How does an antibody grip a surface where small greasy side chains and exposed backbone lie between charged residues? That is the problem posed by this site on an HTH merR-type domain-containing protein from Planctomycetia, where any polar group buried on binding needs a partner to replace water.

The target sequence is: MTTTIVPTLITPGVIAAEVGVPLHRVTHILATRPHIRPSARAGTLRLYDQAAVEAVRAEIERKCSVKSSRPALQLLAGSTS

The starting antibody Fv is: VH: EVKLVESGGGLVQPGGSRKLSCAASGFTFSSNRMAWVRQAPGKGPEWVAFITPVLGSKYYADTVTGRFTISRENAKNTLYLEMSSLRSEDTAMYYCAREEFDEYDGYNFLYWGQGTSVTVSS VL: DVVMTQTPLSLPVSLGDQASISCRSSQSFDDDWINRNLHWYLQKPGQSPKLLIYKVSDRASGVPDRFSGSGSGTDFTLKISRVEAEDLGVYFCSQHFLDRVTFGGGTKLEIK

Structure prediction before any mutation:
């Protein structure tokens, strides 16, 4: 018995809307991270699946780091009863 | 003309439940991230939840995690917030908002509904 | 989590005065475009918040040029060059990133 599953194919624009970032950040990541590969093509248009959404989100989260809040947190912790 | 209309608020006892709705029109609802934002009397707004347009991924503020559920029905252009185990701290005006994103610059809430009031009181 | 702190809490002015409102975030991010997702809203009594300034300094449609925003890193400022009666209300800053939004507690602009 064979079951056929048709994956949802999405554009970089849809990836941007899913992740919540500007499109140009998505296209930059897709151009510079070759391990995030398209699942299909429609002419020159590259199409992706859900895994690409998760991979793009992970790349953006990896690039975000907290810089300068430690002294305020220490003050609050020192003032608890 | 983007329009967001919330409904379903009212008076609820502590521990009770309530389901809010937001009817959307004037834009392609199925292509937008949608949010609930609440505002307690005399306080600043507090983001409550996001839902993504295609995958339906859901994100919650820590203050509501495990008690609230955001959902959407793209075919009906409707956003929902199911609230359970309500507390007095949940008393607020609840707004539906569309997340706007610009091609280069990021995200804000340009379009807000007029809100629906939830009062949690004995 | 990011905390947005606004000062002052209340700002009494006379019409025609310049007003200045400060917003400070508890964190900055290495990627500066994230820090620049800092916005200002005006809320009048009985209304929902309305977007005034987005991305630190860009005015929303229909917002007069007497409103200006500036800042970088963790420190941001909204200025009104000549306060008019329609400018009165509560101003909120916010910062957006992915699936998170944080708002300041507000600054009430009111007549002396």

Every structure here is predicted, and each verdict on binding is computed from the modelled interface rather than measured. Residues are numbered sequentially along each chain, not by an antibody scheme. Each mutant is compared with its parent, the best design so far.

What happens when heavy Glu103Ile, in CDR-H3, is paired with light Asp99Asn, in CDR-L3? Predicted binding is about the same, so the parent stays. Heavy 103 trades a backbone hydrogen bond to target His24 for packing and a backbone-to-backbone bond with target Leu23. Light Asn99 reaches the backbone of target Val19, while heavy Pro53 loses its packing.

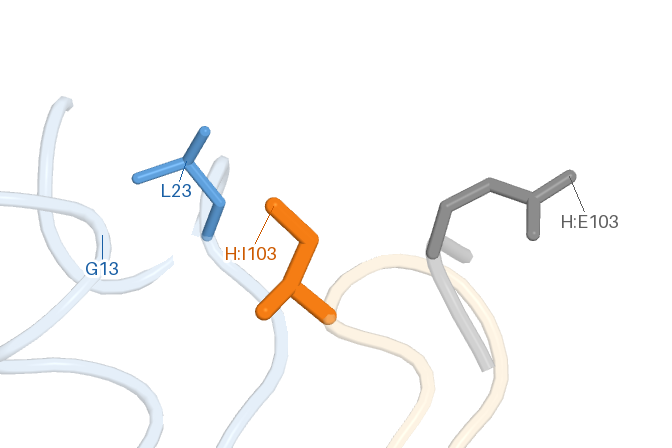
Heavy Glu103Ile near target Gly13 and Leu23, with the old side chain in gray, the new one in orange and target residues in blue. Throughout, dashed lines are the polar contacts of just the one model drawn; some don't hold up in repeat predictions, and the text doesn't count them.

What does an added hydroxyl do in heavy Phe109Tyr? This mutant is expected to be a stronger binder and becomes the parent. Neither ring makes steady contact with the target, so the effect is probably indirect, perhaps through the shape of CDR-H3. In that loop, heavy Phe101 now packs against target Gly20, and heavy Asn108 hydrogen-bonds to the same glycine's backbone.

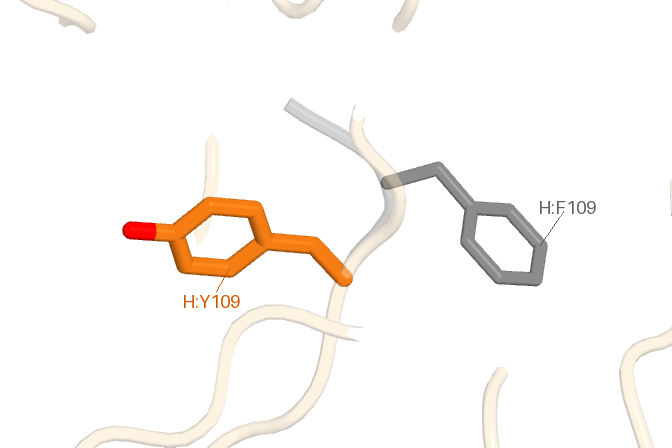
Heavy Phe109Tyr, with no target residue close enough to draw.

How does a charge reversal in CDR-H1, heavy Arg33Asp, fare? It is predicted to bind far more weakly and is dropped. The arginine hydrogen-bonds to the backbone of target Glu18 and Val19 and rests against Gly20. The mutant cannot be placed with confidence, but a short, negative aspartate is presumably a poor partner for backbone carbonyls.

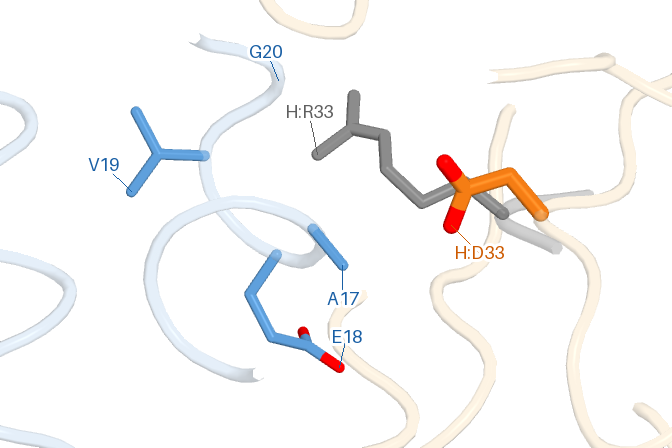
Heavy Arg33Asp beside target Ala17, Glu18, Val19 and Gly20.

What if CDR-H3 sheds two acids through heavy Glu100Thr and Glu103Ile? The pair is predicted to bind more tightly, and both are carried forward. Where heavy Glu103 only grazes target Pro22, the isoleucine packs against target Leu23 and pairs with its backbone. Heavy 100 has no steady contact before or after. Matching two hydrophobic side chains makes chemical sense, but the isoleucine brings no net gain in its earlier pairing, and neither substitution can take the credit alone.

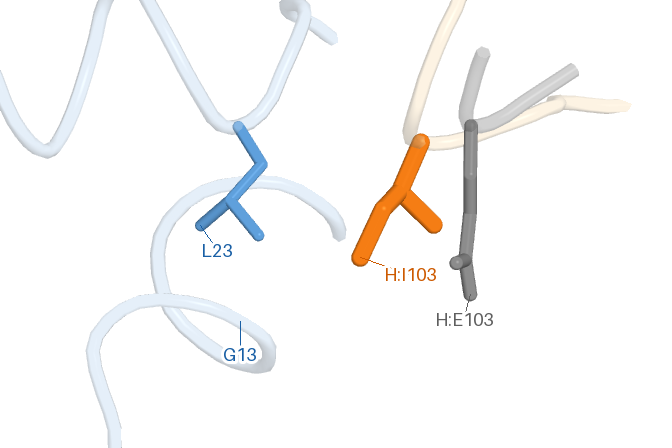
Heavy Glu103Ile near target Gly13 and Leu23, with the old binder overlaid on the new pose.

How does CDR-L1 respond to light Phe29Ile and Trp33Tyr? Expected binding hardly changes, and neither is kept. Light Trp33 lies against target Val21, Pro22 and Arg25; in a shifted pose, the tyrosine keeps Arg25 and meets Ile60, Lys63 and Cys64. Light 29 loses its faint contacts, and light Asp31 loses its salt bridge to target Arg25. Gains and losses may cancel.

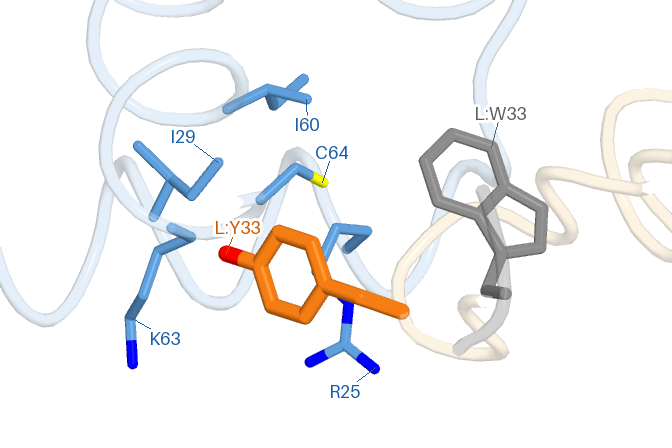
Light Trp33Tyr among target Arg25, Ile29, Ile60, Lys63 and Cys64.

What comes of combining heavy Arg33Leu and Phe101Met? The result is expected to be a much weaker binder, so the parent stands. Leucine's side chain cannot supply the arginine's hydrogen bonds. Methionine retains target Gly20 and Val21 but loses Ala16 and Ala17, which the flat ring also covers. The pose shifts, and heavy Ile103 loses its backbone bond to target Leu23. Either substitution could be responsible.

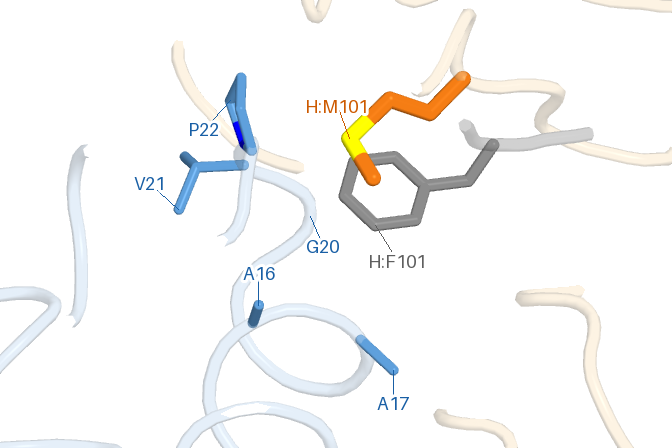
Heavy Phe101Met with target Ala16, Ala17, Gly20, Val21 and Pro22.

And heavy Thr52Asn, in CDR-H2, with heavy Gly106Pro, in CDR-H3? This mutant is predicted to bind far more weakly and is set aside. The hydrogen bond from heavy 52 moves from the side chain of target Glu18 to its backbone, and heavy Arg33 loses its own bond there. Proline adds packing against target Pro22 but may restrict a loop that needs glycine's flexibility. The two effects cannot be separated.

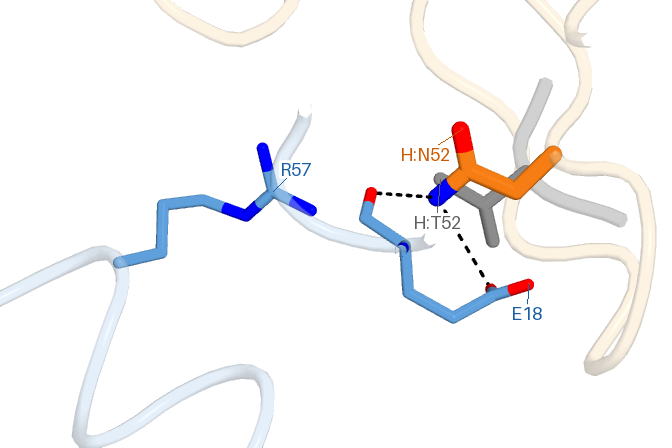
Heavy Thr52Asn near target Glu18 and Arg57.

Does trading an acid for a ring in light Asp30Tyr matter? Predicted binding is essentially unchanged, and the aspartate stays. This CDR-L1 position simply switches its packing from target Lys67 to nearby Ser65, apparently an even exchange.

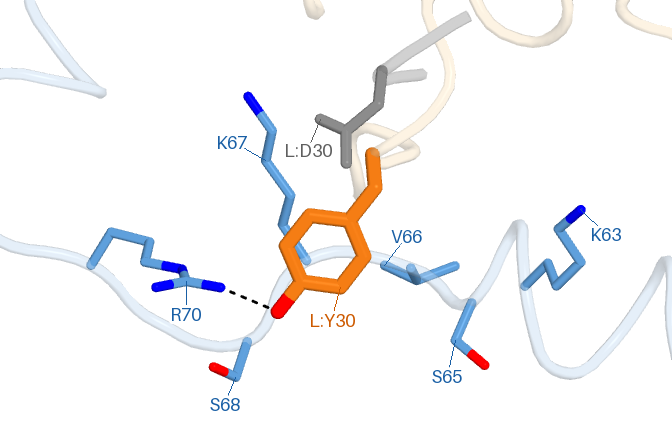
Light Asp30Tyr alongside target residues including Ser65, Val66 and Lys67.

What about heavy Leu55Tyr and Ser57Thr, both in CDR-H2? The mutant is predicted to bind more tightly and takes over as parent. Like leucine, the tyrosine contacts target Glu18, Gln50 and Val53, but it also packs against Ile10 and Asp49 and hydrogen-bonds to the backbone of Thr8 and Gln50. A ring with a polar tip seems suited to this mixed surface. Heavy 57 only brushes the target either way, though this pair alone cannot settle the credit.

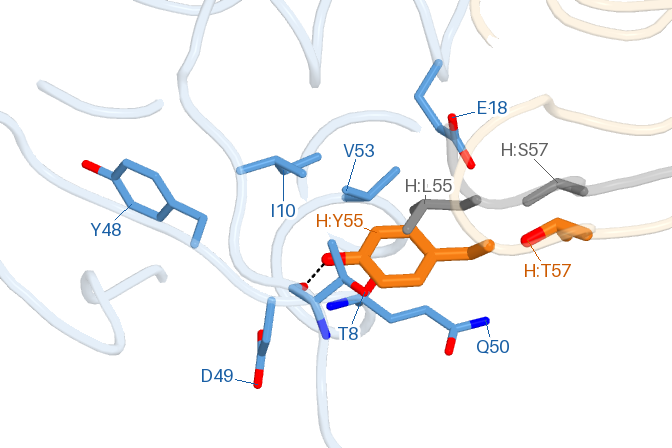
Heavy Leu55Tyr and Ser57Thr with target residues including Thr8, Ile10, Glu18, Asp49 and Gln50.

Where do heavy Arg33Val and Gly106Trp lead? They give what is expected to be a far weaker binder, which is discarded. Valine loses the hydrogen bond to the backbone of target Val19 and scarcely reaches Ala17. Tryptophan packs against target Pro22, while light Asp99 ends up near the like charge of target Glu61. Losing the arginine again looks costly, although replacing the glycine may contribute.

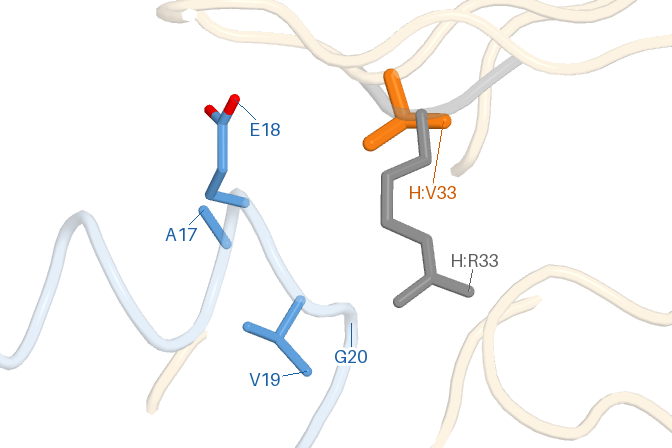
Heavy Arg33Val beside target Ala17, Glu18, Val19 and Gly20.

What is the effect of heavy Asp105Phe with light Ile34Val? The mutant is predicted to bind about as tightly as the parent, which is retained. Heavy 105, in CDR-H3, only skims target Pro22 whether acidic or aromatic. In CDR-L1, the smaller valine still reaches target Cys64, so little changes at either site.

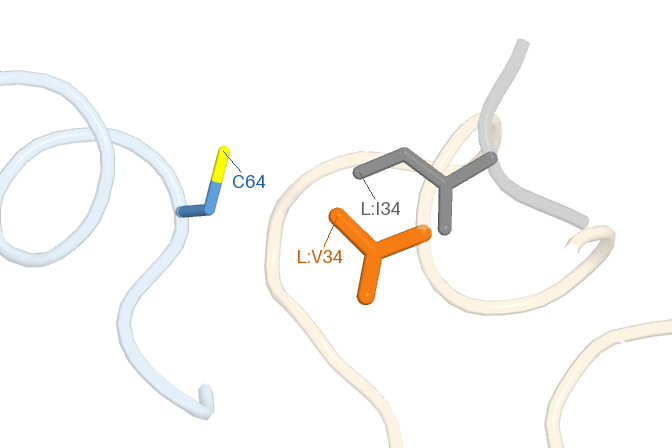
Light Ile34Val next to target Cys64.

Suppose heavy Tyr55Leu is combined with light Asp99Asn? This design is expected to be a weaker binder and goes no further. Leucine gives up the hydrogen bonds to target Thr8 and Gln50, along with packing against Ile10 and Asp49. Neutral asparagine also loses the salt bridge that light Asp99 now makes with target Arg57. Either loss could matter.

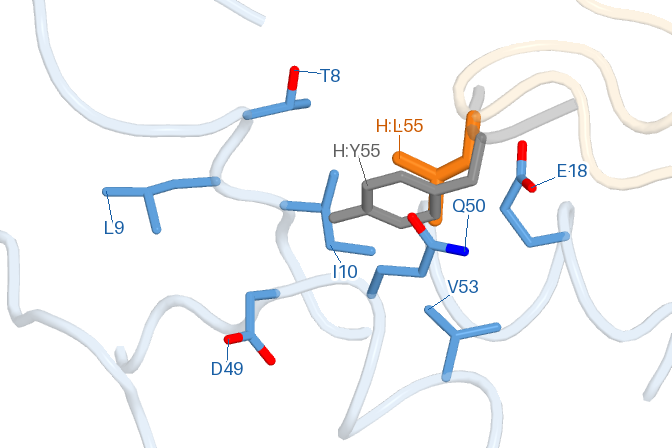
Heavy Tyr55Leu with target residues including Thr8, Ile10, Asp49, Gln50 and Val53.

How do heavy Thr52Val and light Ile34Asn play out? Predicted binding stays about level, and neither is adopted. Valine, similar in shape to threonine, keeps the packing against target Glu18 without the hydrogen bond, suggesting that this bond is dispensable. Light Asn34 makes only glancing contact with target Arg25 and Cys64, where isoleucine packs against the cysteine.

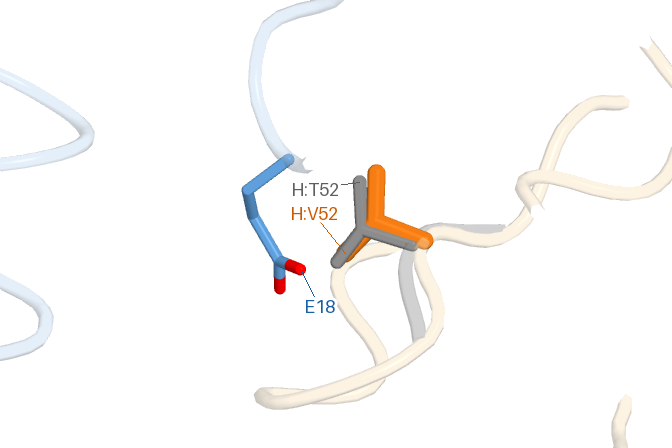
Heavy Thr52Val next to target Glu18.

What does heavy Tyr55Leu do on its own? It is predicted to bind more weakly, so tyrosine remains. The hydrogen bonds to the backbone of target Thr8 and Gln50 disappear again, as does packing against Ile10 and Asp49. With heavy Thr57 still present, this mutant isolates the tyrosine's advantage, which probably comes from its reach and its hydroxyl.

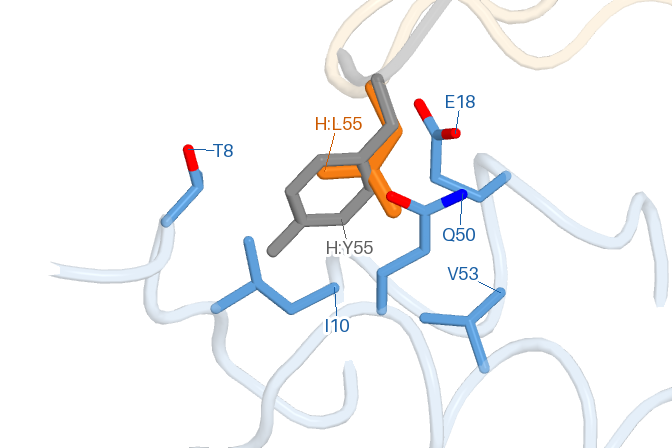
Heavy Tyr55Leu among target Thr8, Ile10, Glu18, Gln50 and Val53.

What follows from the adjacent CDR-H2 substitutions heavy Thr52Arg and Pro53Thr? A weaker binder is expected, and the parent is kept. Arginine forms a salt bridge with target Glu54 but sits near positively charged target Arg57. Heavy Thr53 hydrogen-bonds to target Glu18, which proline hardly reaches, yet heavy Tyr55 loses its hold on Glu18 and heavy Asn108 its bond to target Gly20. Repulsion and disturbed neighbours may outweigh the new bonds.

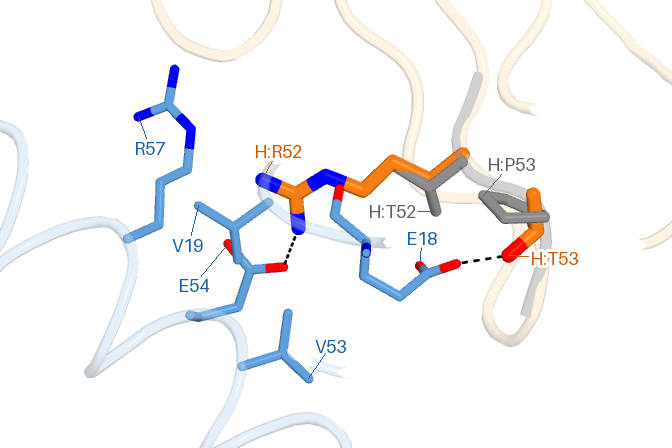
Heavy Thr52Arg and Pro53Thr with target Glu18, Val19, Val53, Glu54 and Arg57.

The best design overall carries heavy Leu55Tyr, Ser57Thr, Glu100Thr, Glu103Ile and Phe109Tyr, with the light chain unchanged. Its modelled interface is confident, and it is predicted to bind far more tightly than the starting antibody.

Its sequence is: VH: EVKLVESGGGLVQPGGSRKLSCAASGFTFSSNRMAWVRQAPGKGPEWVAFITPVYGTKYYADTVTGRFTISRENAKNTLYLEMSSLRSEDTAMYYCARETFDIYDGYNYLYWGQGTSVTVSS VL: DVVMTQTPLSLPVSLGDQASISCRSSQSFDDDWINRNLHWYLQKPGQSPKLLIYKVSDRASGVPDRFSGSGSGTDFTLKISRVEAEDLGVYFCSQHFLDRVTFGGGTKLEIK

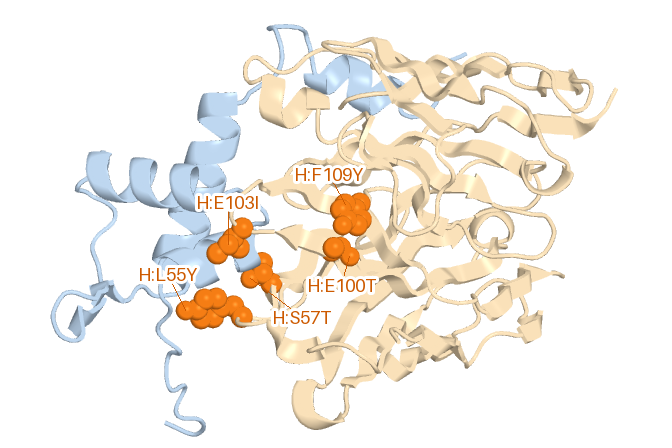
The final complex, with the target in pale blue, the binder in pale orange and side chains that differ from the start as orange spheres.

Against this target, the predictions favor hydrogen bonds to exposed backbone, surrounded by close packing. They prefer arginine at heavy 33, reaching the backbone of target Val19, and tyrosine over leucine at heavy 55, bridging target Thr8 and Gln50. In the favored CDR-H3, aromatic heavy Phe101 and aliphatic heavy Ile103 cover the hydrophobic patch from target Ala16 to Leu23, while heavy Tyr109 appears to help indirectly.

The light chain supplies hydrophobic packing from Trp33, Phe97 and Leu98, plus salt bridges from Asp31, Asp99 and Arg100 to target Arg25, Arg57 and Glu61, respectively. The CDR-L1 substitutions tried make little predicted difference. Above all, the predictions argue against replacing heavy Arg33. More tentatively, since the evidence comes from paired substitutions, they favor keeping a small branched residue at heavy 52, proline at heavy 53, the ring at heavy 101 and glycine at heavy 106, and avoiding extra positive charge beside target Arg57.